# Tuning an antibody against a DUF493 protein

The target is a DUF493 domain-containing protein from an uncultured Victivallis species. Its binding site lies largely on beta strands and neighboring loops, where hydrophobic side chains sit among charged ones.

Target sequence: MSEEPMKIRGEELKFPVDWEYRIIVDAAREENVRKEVEGCLRSHGISPTIHEGLHSGGGKYRTLKVPVTLLDRGMMDSLSADLAKIEGVKFLL

Starting antibody Fv: VH: QVQLQQSGAELVKPGASVKISCKASGYAFDRHFWNWVKQRPGKGLEWIGQILPKIDYINYNGKFKGKATLTADKSSSTAYMQFSSLTSEDSAVYFCARDEGLGTPGMAYWGQGTTLTVSS VL: DIQMTQTTSSLSASLGDRVSISCRASQDVRKSVNWYQQKPDGTVKLLIHYASILKSGVPSRFSGSGFGTDYSLTITNLEQEDIATYFCQQNYDDPQTFGAGTKLEIK

Predicted complex (target, then binder):
Amino acid sequence: MSEEPMKIRGEELKFPVDWEYRIIVDAAREENVRKEVEGCLRSHGISPTIHEGLHSGGGKYRTLKVPVTLLDRGMMDSLSADLAKIEGVKFLL
Amino acid sequence: QVQLQQSGAELVKPGASVKISCKASGYAFDRHFWNWVKQRPGKGLEWIGQILPKIDYINYNGKFKGKATLTADKSSSTAYMQFSSLTSEDSAVYFCARDEGLGTPGMAYWGQGTTLTVSS
Amino acid sequence: DIQMTQTTSSLSASLGDRVSISCRASQDVRKSVNWYQQKPDGTVKLLIHYASILKSGVPSRFSGSGFGTDYSLTITNLEQEDIATYFCQQNYDDPQTFGAGTKLEIK
């Protein structure tokens, strides 16, 4: 059961929209998580482009930046859910 | 509706420490970035750092490493910033600010600001 | 650190005017630019996130644009309530950084 009311971001967005996910990962797992993210993007028909932040705070974590064009709310919801399930992803923004 | 309430103004002597609080209303306190921003006239806005309480992810602007310490208390939905070894250069208004969430960039909600005066 | 430059520190305009405020990043920030309004009483609001996406509740007379290093905020049909200082900010890379601000006055 979700204890958090989700912000209704889709009502504010007009699709298609250029977007950038921020994915916080364990630094030790970064390479594996990157490969899993690439696979996830390809399964959604997206050619992967992933950027790494140069200053991931604390050294324990890295942030992957994933620019995408989101075509509709359904695509946004399903891609976000699939990215969040990847082992080694600590938080999806 | 998200509301951020910061602790009151502080007047302190050089060398002291101070802890500023930012109490949040609403849900999901631990699943957001809590940012701290310094504002002095003529120096603009400076990002101090951020904390994501759910995983204790803390990231500092290098200018404030060793000076600022960010913490959070999930049970009270309160973010804290502690400053140490204060000087007159630290006199400023300090804001806490929370992102909107779910991949939405930007600091969507801001506290009212806390004025810190460091006076000998 | 990525420097954000707002070359115009203040500008004056009339009610109903259209104004644009420029912001330049010292490197490509891939549209990770946000715009804030600070009213004279000190309150801060997010207007635009990710270069061009209008935050919910912000009037449509505000818009943002840009890519790469060059970004702008446009306000049409200026109203009295638009008296404020406007800041751009990048969150592409840490530390997050702000422009110096542009103060808008209505004459």
């Amino acid at each position: 059961m979700s204890e958090e009311p989700m912000k209704i971001r889709g009502e504010e967005l007009k699709f298609p929209v250029d977007w950038e996910y921020r994915i916080i990962v364990d630094a030790a797992r970064e390479e594996n998580v990157r490969k899993e993210v690439e696979g996830c993007l390809r399964s959604h028909g997206i050619s992967p482009t992933i950027h790494e932040g140069l200053h991931s705070g604390g050294g324990k974590y890295r942030t992957l930046k994933v620019p995408v064009t989101l075509l509709d709310r359904g695509m946004m919801d399903s891609l976000s859910a699939d990215l969040a399930k990847i082992e080694g992803v600590k938080f999806l923004l | 509706q998200v509301q951020l309430q910061q602790s009151g103004a502080e007047l302190v002597k050089p060398g002291a420490s101070v802890k500023i609080s930012c109490k949040a209303s609403g849900y999901a306190f631990d699943r957001h970035f809590w940012n701290w921003v310094k504002q002095r006239p003529g120096k603009g806005l400076e990002w101090i750092g951020q904390i994501l309480p759910k995983i204790d992810y803390i990231n500092y602007n290098g200018k404030f490493k060793g000076k600022a310490t960010l913490t959070a208390d999930k049970s009270s939905s309160t973010a804290y910033m502690q400053f140490s070894s204060l000087t007159s250069e630290d006199s400023a208004v300090y804001f806490c600010a929370r992102d909107e969430g779910l991949g939405t960039p930007g600091m969507a909600y801001w506290g009212q600001g806390t004025t810190l005066t460091v006076s000998s | 650190d990525i420097q954000m430059t707002q070359t115009t520190s203040s500008l004056s305009a009339s009610l109903g005017d259209r104004v644009s405020i420029s912001c330049r990043a010292s490197q490509d920030v891939r549209k990770s630019v946000n715009w804030y309004q600070q009213k004279p009483d000190g309150t801060v609001k997010l207007l635009i996130h990710y270069a061009s996406i209008l935050k919910s509740g912000v009037p449509s007379r505000f818009s943002g644009s840009g890519f790469g290093t060059d970004y702008s905020l446009t306000i049409t049909n200026l109203e009295q309530e638009d008296i404020a200082t406007y800041f751009c900010q990048q969150n592409y890379d840490d530390p997050q950084t702000f422009g110096a601000g542009t103060k808008l006055e209505i004459k």

Numbering is sequential along each chain. Antibody residues carry a VH or VL label, and unlabelled residues belong to the target. Initially, VH covers target I24, Y61, F91 and L93, while VL meets D18, W19, R22 and K65.

All structures and binding effects here are computed, and would take experiments to confirm. Each mutant is compared with the working design, the best one so far.

## 1. VH I55F / VL R30A

Problem: What happens when VH I55F enlarges a CDR-H2 residue and VL R30A trims one in CDR-L1?

Solution: The mutant comes out far behind in the prediction. VH I55 originally rests against target Y61, while VL R30 grazes E20 and H51. The mutant cannot be placed reliably on the target, so its contacts are unknown, and neither mutation can be blamed alone.

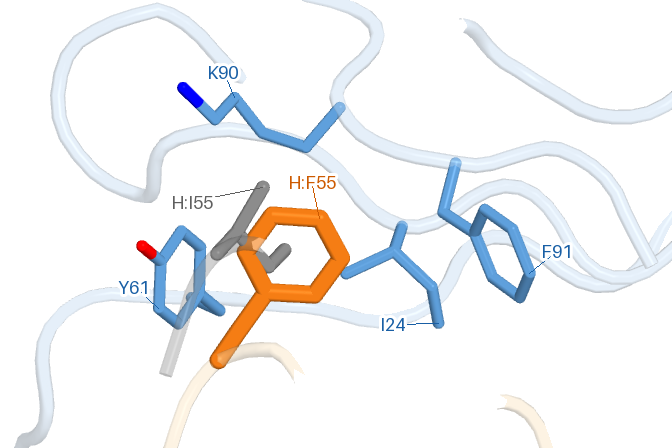
VH I55F near target I24, Y61, K90 and F91, with the old side chain gray, the new one orange and target residues blue. Only one of the repeated predictions is pictured each time, with dashes for its possible hydrogen bonds; a bond that most other predictions lack is treated as absent in the text.

## 2. VL Y92W

Problem: Does a larger ring in CDR-L3, VL Y92W, make a difference?

Solution: Predicted affinity is about the same. Tryptophan keeps the backbone hydrogen bond to target K65 and adds packing against E20, H51 and K65. Elsewhere, VH contacts with target F91 and W19 are lost, perhaps offsetting the gain. The starting design stays.

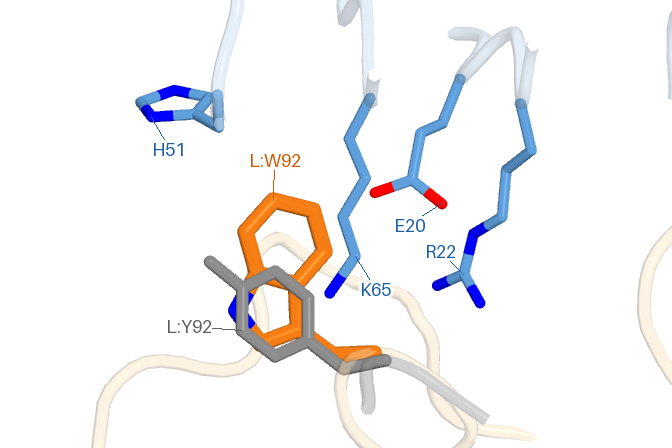
VL Y92W beside target E20, R22, H51 and K65.

## 3. VL N91D

Problem: What does a negative charge in CDR-L3, VL N91D, do?

Solution: The prediction is essentially level, so the mutation is set aside. Aspartate retains the backbone hydrogen bond to target R22 and adds packing and a salt bridge there. The cost of pulling water away from the charges may cancel their attraction.

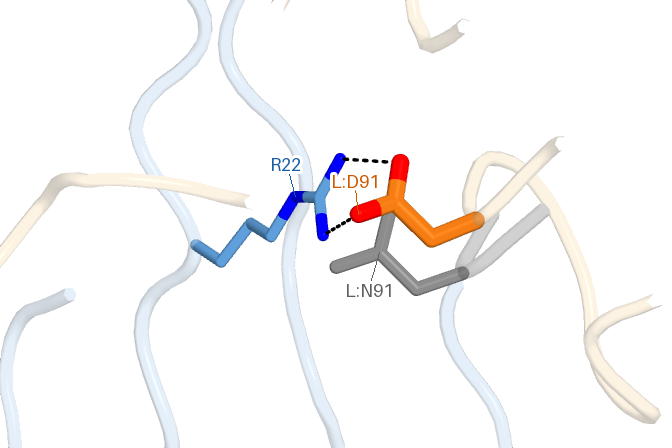
VL N91D beside target R22.

## 4. VH Y57L

Problem: How does VH Y57L, which trades a CDR-H2 ring for a branched side chain, fare?

Solution: It is predicted to bind more tightly and becomes the working design. Leucine preserves tyrosine's packing against target I24 and Y61 and also reaches S56. The smaller hydrophobic side chain may fit more comfortably where strands and loop meet.

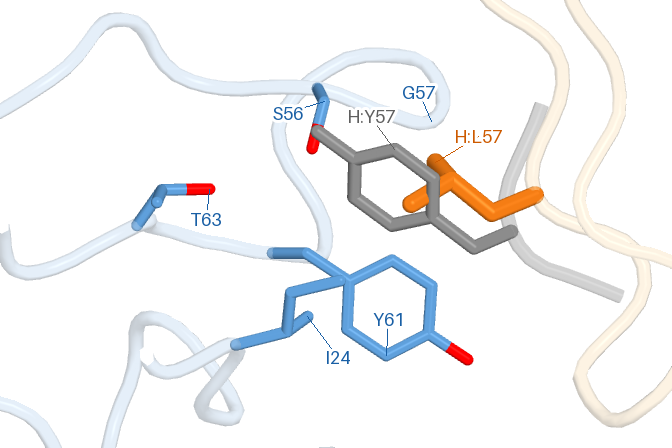
VH Y57L among target I24, S56, G57, Y61 and T63.

## 5. VL N91D

Problem: With VH L57 in place, what is the effect of VL N91D?

Solution: Predicted affinity is lower, and asparagine stays. Aspartate forms a salt bridge with target R22, but its backbone hydrogen bond now goes to K65 instead of R22. The charge pair apparently does not repay the rearrangement or the loss of surrounding water.

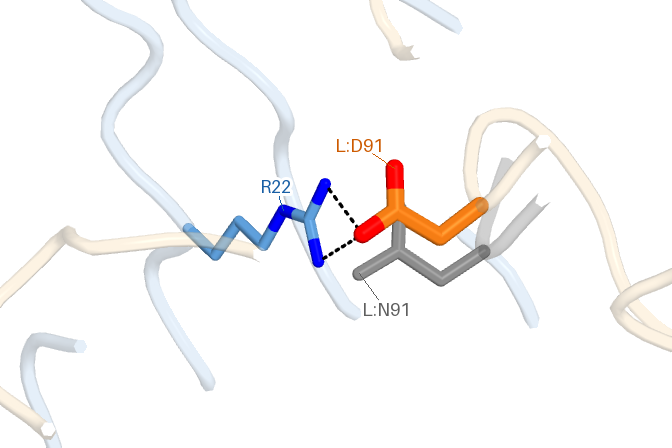
VL N91D next to target R22.

## 6. VL Y92W

Problem: How does VL Y92W behave alongside VH L57?

Solution: The modelled interface improves, and the mutation is carried forward. Tryptophan lays its broad ring against target H51 and K65 while preserving the backbone hydrogen bond to K65. This time no contacts are lost elsewhere, which may explain the difference from mutant 2.

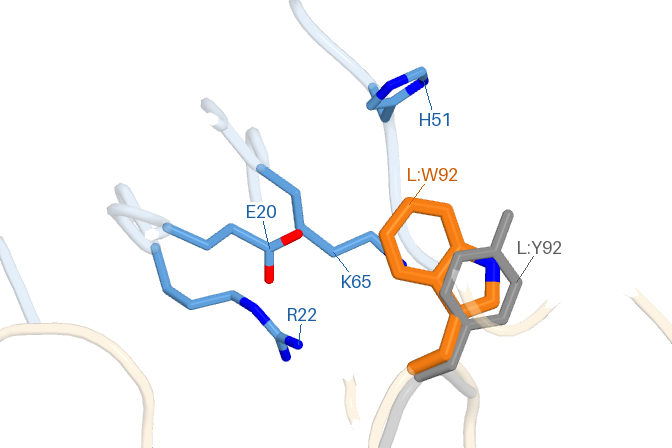
VL Y92W with target E20, R22, H51 and K65.

## 7. VH F33L / VL D93Y

Problem: What comes of pairing VH F33L in CDR-H1 with VL D93Y in CDR-L3?

Solution: The pair is predicted to destabilize the complex. VH F33 spans target I24 and L93, whereas leucine reaches only L93. VL D93 brushes target L54, but tyrosine finds no lasting partner. The antibody also shifts on the target, and the two mutations' effects cannot be separated.

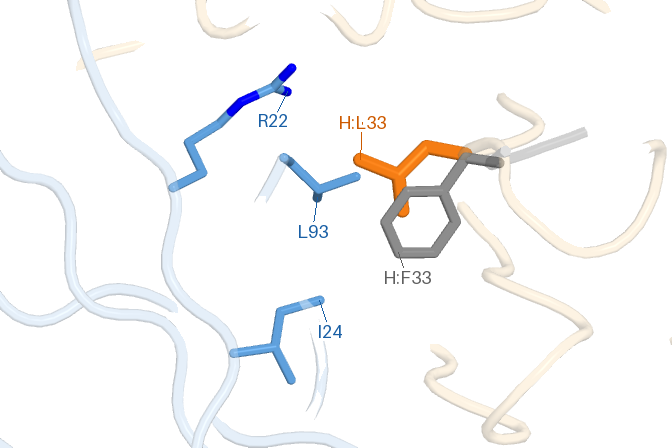
VH F33L near target R22, I24 and L93.

## 8. VH P105Y / VL Y50H

Problem: What if CDR-H3 takes VH P105Y while CDR-L2 takes VL Y50H?

Solution: This mutant is predicted to bind more weakly. Tyrosine at VH 105 keeps proline's contact with target R22 and adds hydrogen bonds to the backbone of R22 and L93. Histidine at VL 50 bonds to the target D18 backbone, but packing there shrinks from D18, W19 and E20 to W19 alone. That loss may outweigh the new bonds, though either mutation could be responsible.

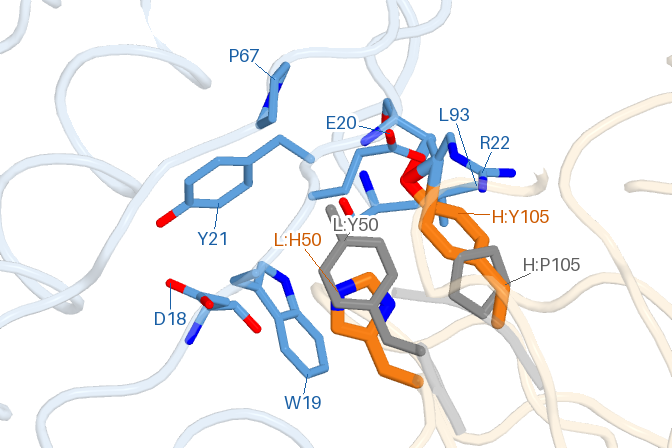
VH P105Y / VL Y50H with target D18 through R22, P67 and L93.

## 9. VH N59T

Problem: Does VH N59T, at the interface's edge in CDR-H2, matter?

Solution: It comes out behind in the prediction. Asparagine skims target S56 and G57, and threonine only S56. CDR-H3 also loses packing against target E20 and R22 while gaining L92. The small local change does not clearly explain the result.

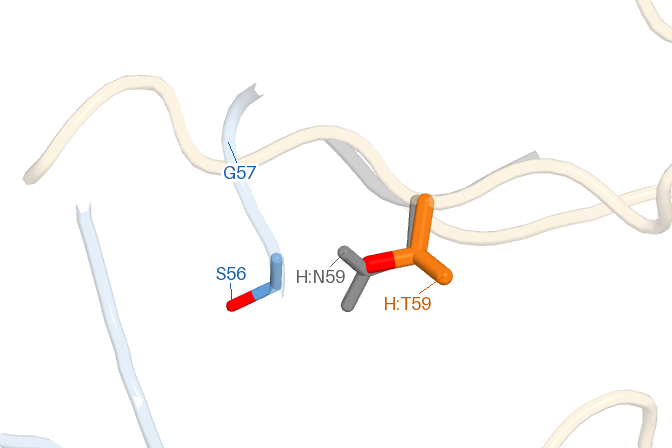
VH N59T beside target S56 and G57.

## 10. VL D93W

Problem: How does the complex respond when VL D93W replaces an acid with a bulky ring?

Solution: The modelled interface deteriorates. Aspartate lightly touches target L54, while tryptophan settles against H51. Meanwhile VL R30 loses its own contact with target H51, and CDR-H3 loses packing against E20 and R22. The ring may simply displace an existing partner.

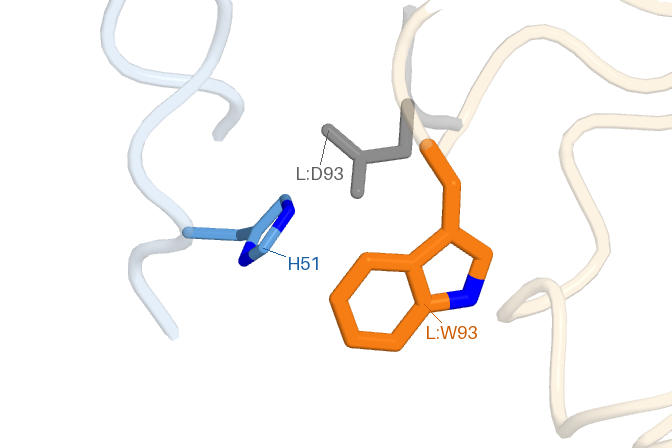
VL D93W near target H51, with the old binder laid onto the new pose.

## 11. VH P105H

Problem: What does histidine do in CDR-H3, as VH P105H?

Solution: Predicted affinity is higher, and the mutation joins the working design. Like proline, histidine lies against target R22, but it also reaches L93 and hydrogen-bonds to the E20 backbone. A compact polar ring seems suited to a spot offering both packing and an accessible backbone group.

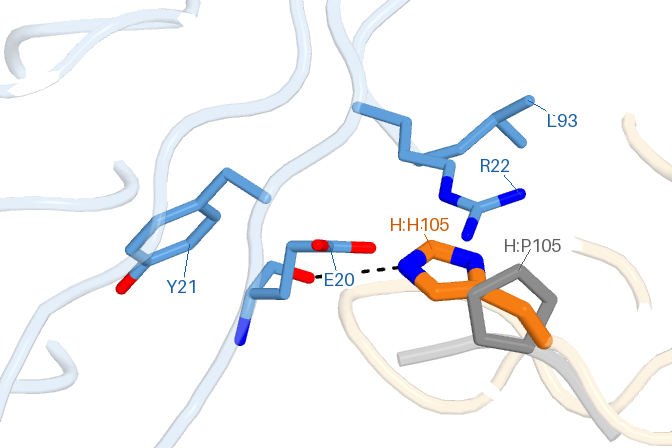
VH P105H among target E20, Y21, R22 and L93.

## 12. VH I55Y/D99I

Problem: Where does VH I55Y/D99I, changing both CDR-H2 and CDR-H3, land?

Solution: It is predicted to bind far more weakly. VH 55 gives up target Y61 for K90, while VH 99 only grazes target L93 before and after. Both mutants with an aromatic at VH 55 fare badly, suggesting limited room, although each carries a second mutation.

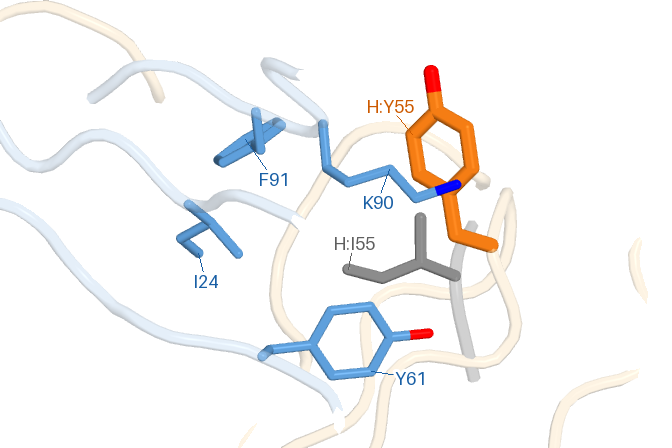
VH I55Y near target I24, Y61, K90 and F91.

## 13. VL Y50D

Problem: What follows when VL Y50D swaps a ring for a small acid?

Solution: Predicted affinity is much lower. Tyrosine covers target D18, W19 and E20, whereas aspartate holds no steady contact. Lost packing is a likely cause, possibly compounded by repulsion from the two target acids.

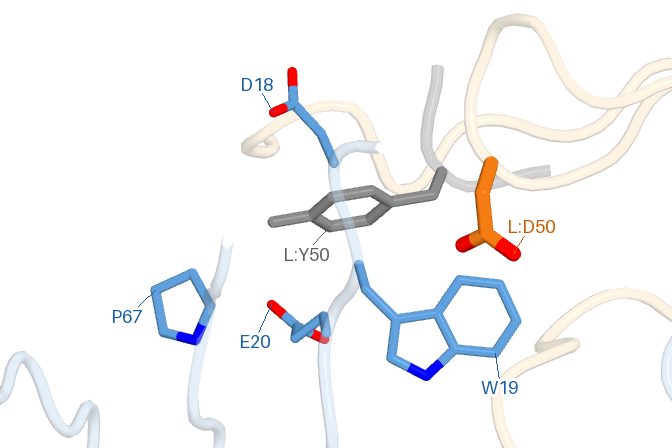
VL Y50D with target D18, W19, E20 and P67.

## 14. VL N91D

Problem: Now that VH H105 also meets target R22, how does VL N91D fare?

Solution: It is predicted to destabilize the complex. Aspartate keeps the backbone hydrogen bond to target R22 and adds a salt bridge. However, VL D93 loses its salt bridge with target K65, and VH H105 trades packing on target L93 for E20. Again, the new charge pair seems to carry a price.

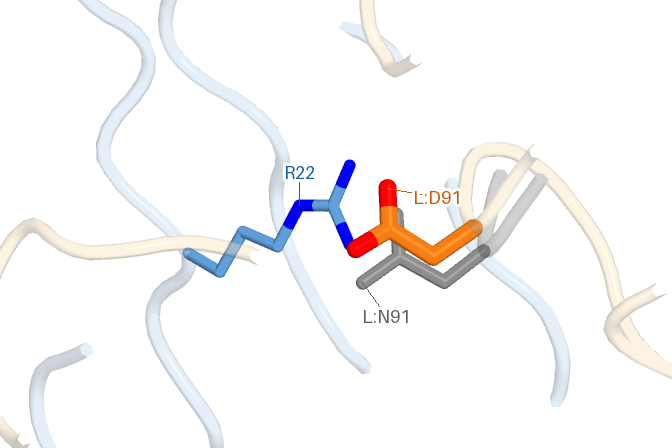
VL N91D and target R22.

## 15. VH L102F

Problem: Does an aromatic residue in CDR-H3, VH L102F, change things?

Solution: The modelled interface is about as good as before, so leucine stays. Leucine contacts target L92, while phenylalanine contacts M6 instead. This looks like an even exchange of hydrophobic partners.

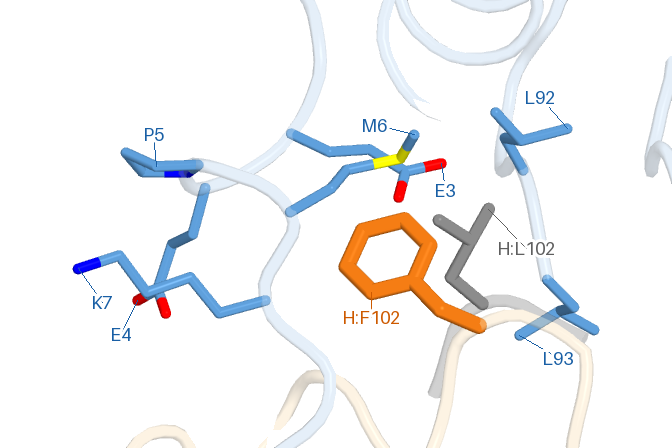
VH L102F near target E3 through K7, L92 and L93.

## 16. VH F33L

Problem: What does VH F33L do by itself?

Solution: Predicted affinity hardly moves, and phenylalanine is retained. Leucine keeps target L93 and loses I24, so that contact seems dispensable here. This casts suspicion on VL D93Y in mutant 7, although the working design has changed since then.

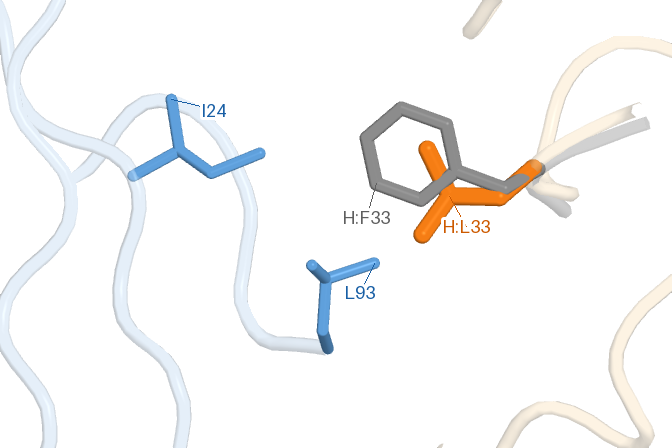
VH F33L beside target I24 and L93.

## 17. VH A28N/T104L

Problem: What is the effect of VH A28N/T104L, in CDR-H1 and CDR-H3?

Solution: The pair comes out ahead in the prediction and is kept. At VH 28, alanine has no steady partner, while asparagine brushes target S2 and E3. At VH 104, leucine packs against target W19, which threonine only skims. VH G103 also regains a backbone-to-backbone hydrogen bond with target L93. Covering the tryptophan plausibly helps, but neither mutation is tested alone.

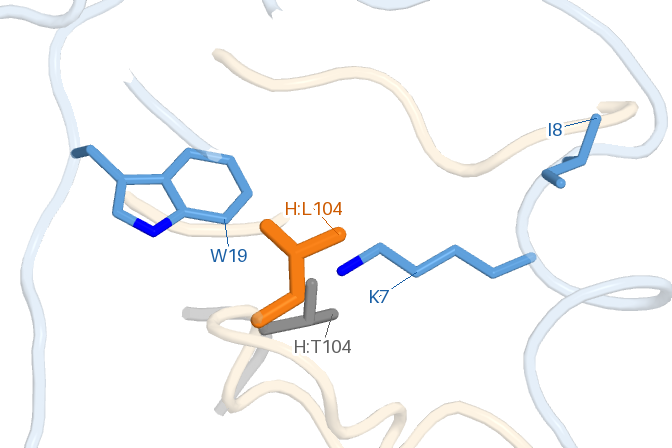
VH T104L near target K7, I8 and W19.

## The resulting design

The best design combines VH A28N/Y57L/T104L/P105H with VL Y92W. It comes out far ahead of the start in the prediction, with a confidently modelled interface.

Final sequence: VH: QVQLQQSGAELVKPGASVKISCKASGYNFDRHFWNWVKQRPGKGLEWIGQILPKIDLINYNGKFKGKATLTADKSSSTAYMQFSSLTSEDSAVYFCARDEGLGLHGMAYWGQGTTLTVSS VL: DIQMTQTTSSLSASLGDRVSISCRASQDVRKSVNWYQQKPDGTVKLLIHYASILKSGVPSRFSGSGFGTDYSLTITNLEQEDIATYFCQQNWDDPQTFGAGTKLEIK

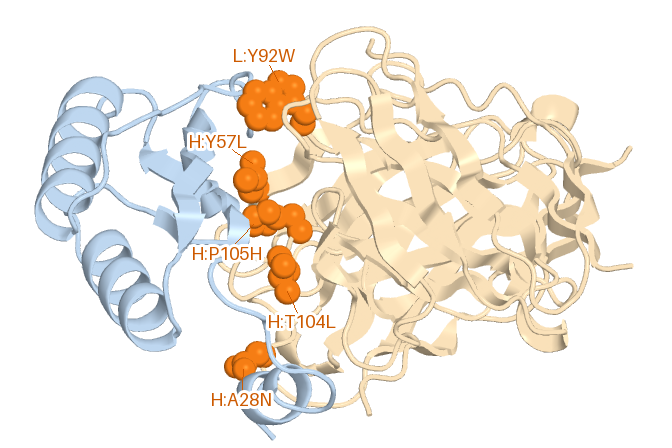
The final complex, with the target pale blue, the binder pale orange and side chains that differ from the start as orange spheres.

## What this target wants

The predictions favor branched hydrophobic residues at VH 55 and 57 against target I24 and Y61. In CDR-H3, they favor histidine at VH 105 between target E20, R22 and L93, and leucine at VH 104 over W19, at least alongside VH N28. On the light chain, they favor aromatic rings: VL Y50 across target D18 through E20, and, with VH L57 present, VL W92 against target H51 and K65.

They argue against aspartate at VL 50 or VL 91, threonine at VH 59 and tryptophan at VL 93, and more tentatively against aromatics at VH 55. Keep VL 91 as neutral asparagine: its replacement forms a salt bridge with target R22 in every background tried, yet never raises predicted affinity.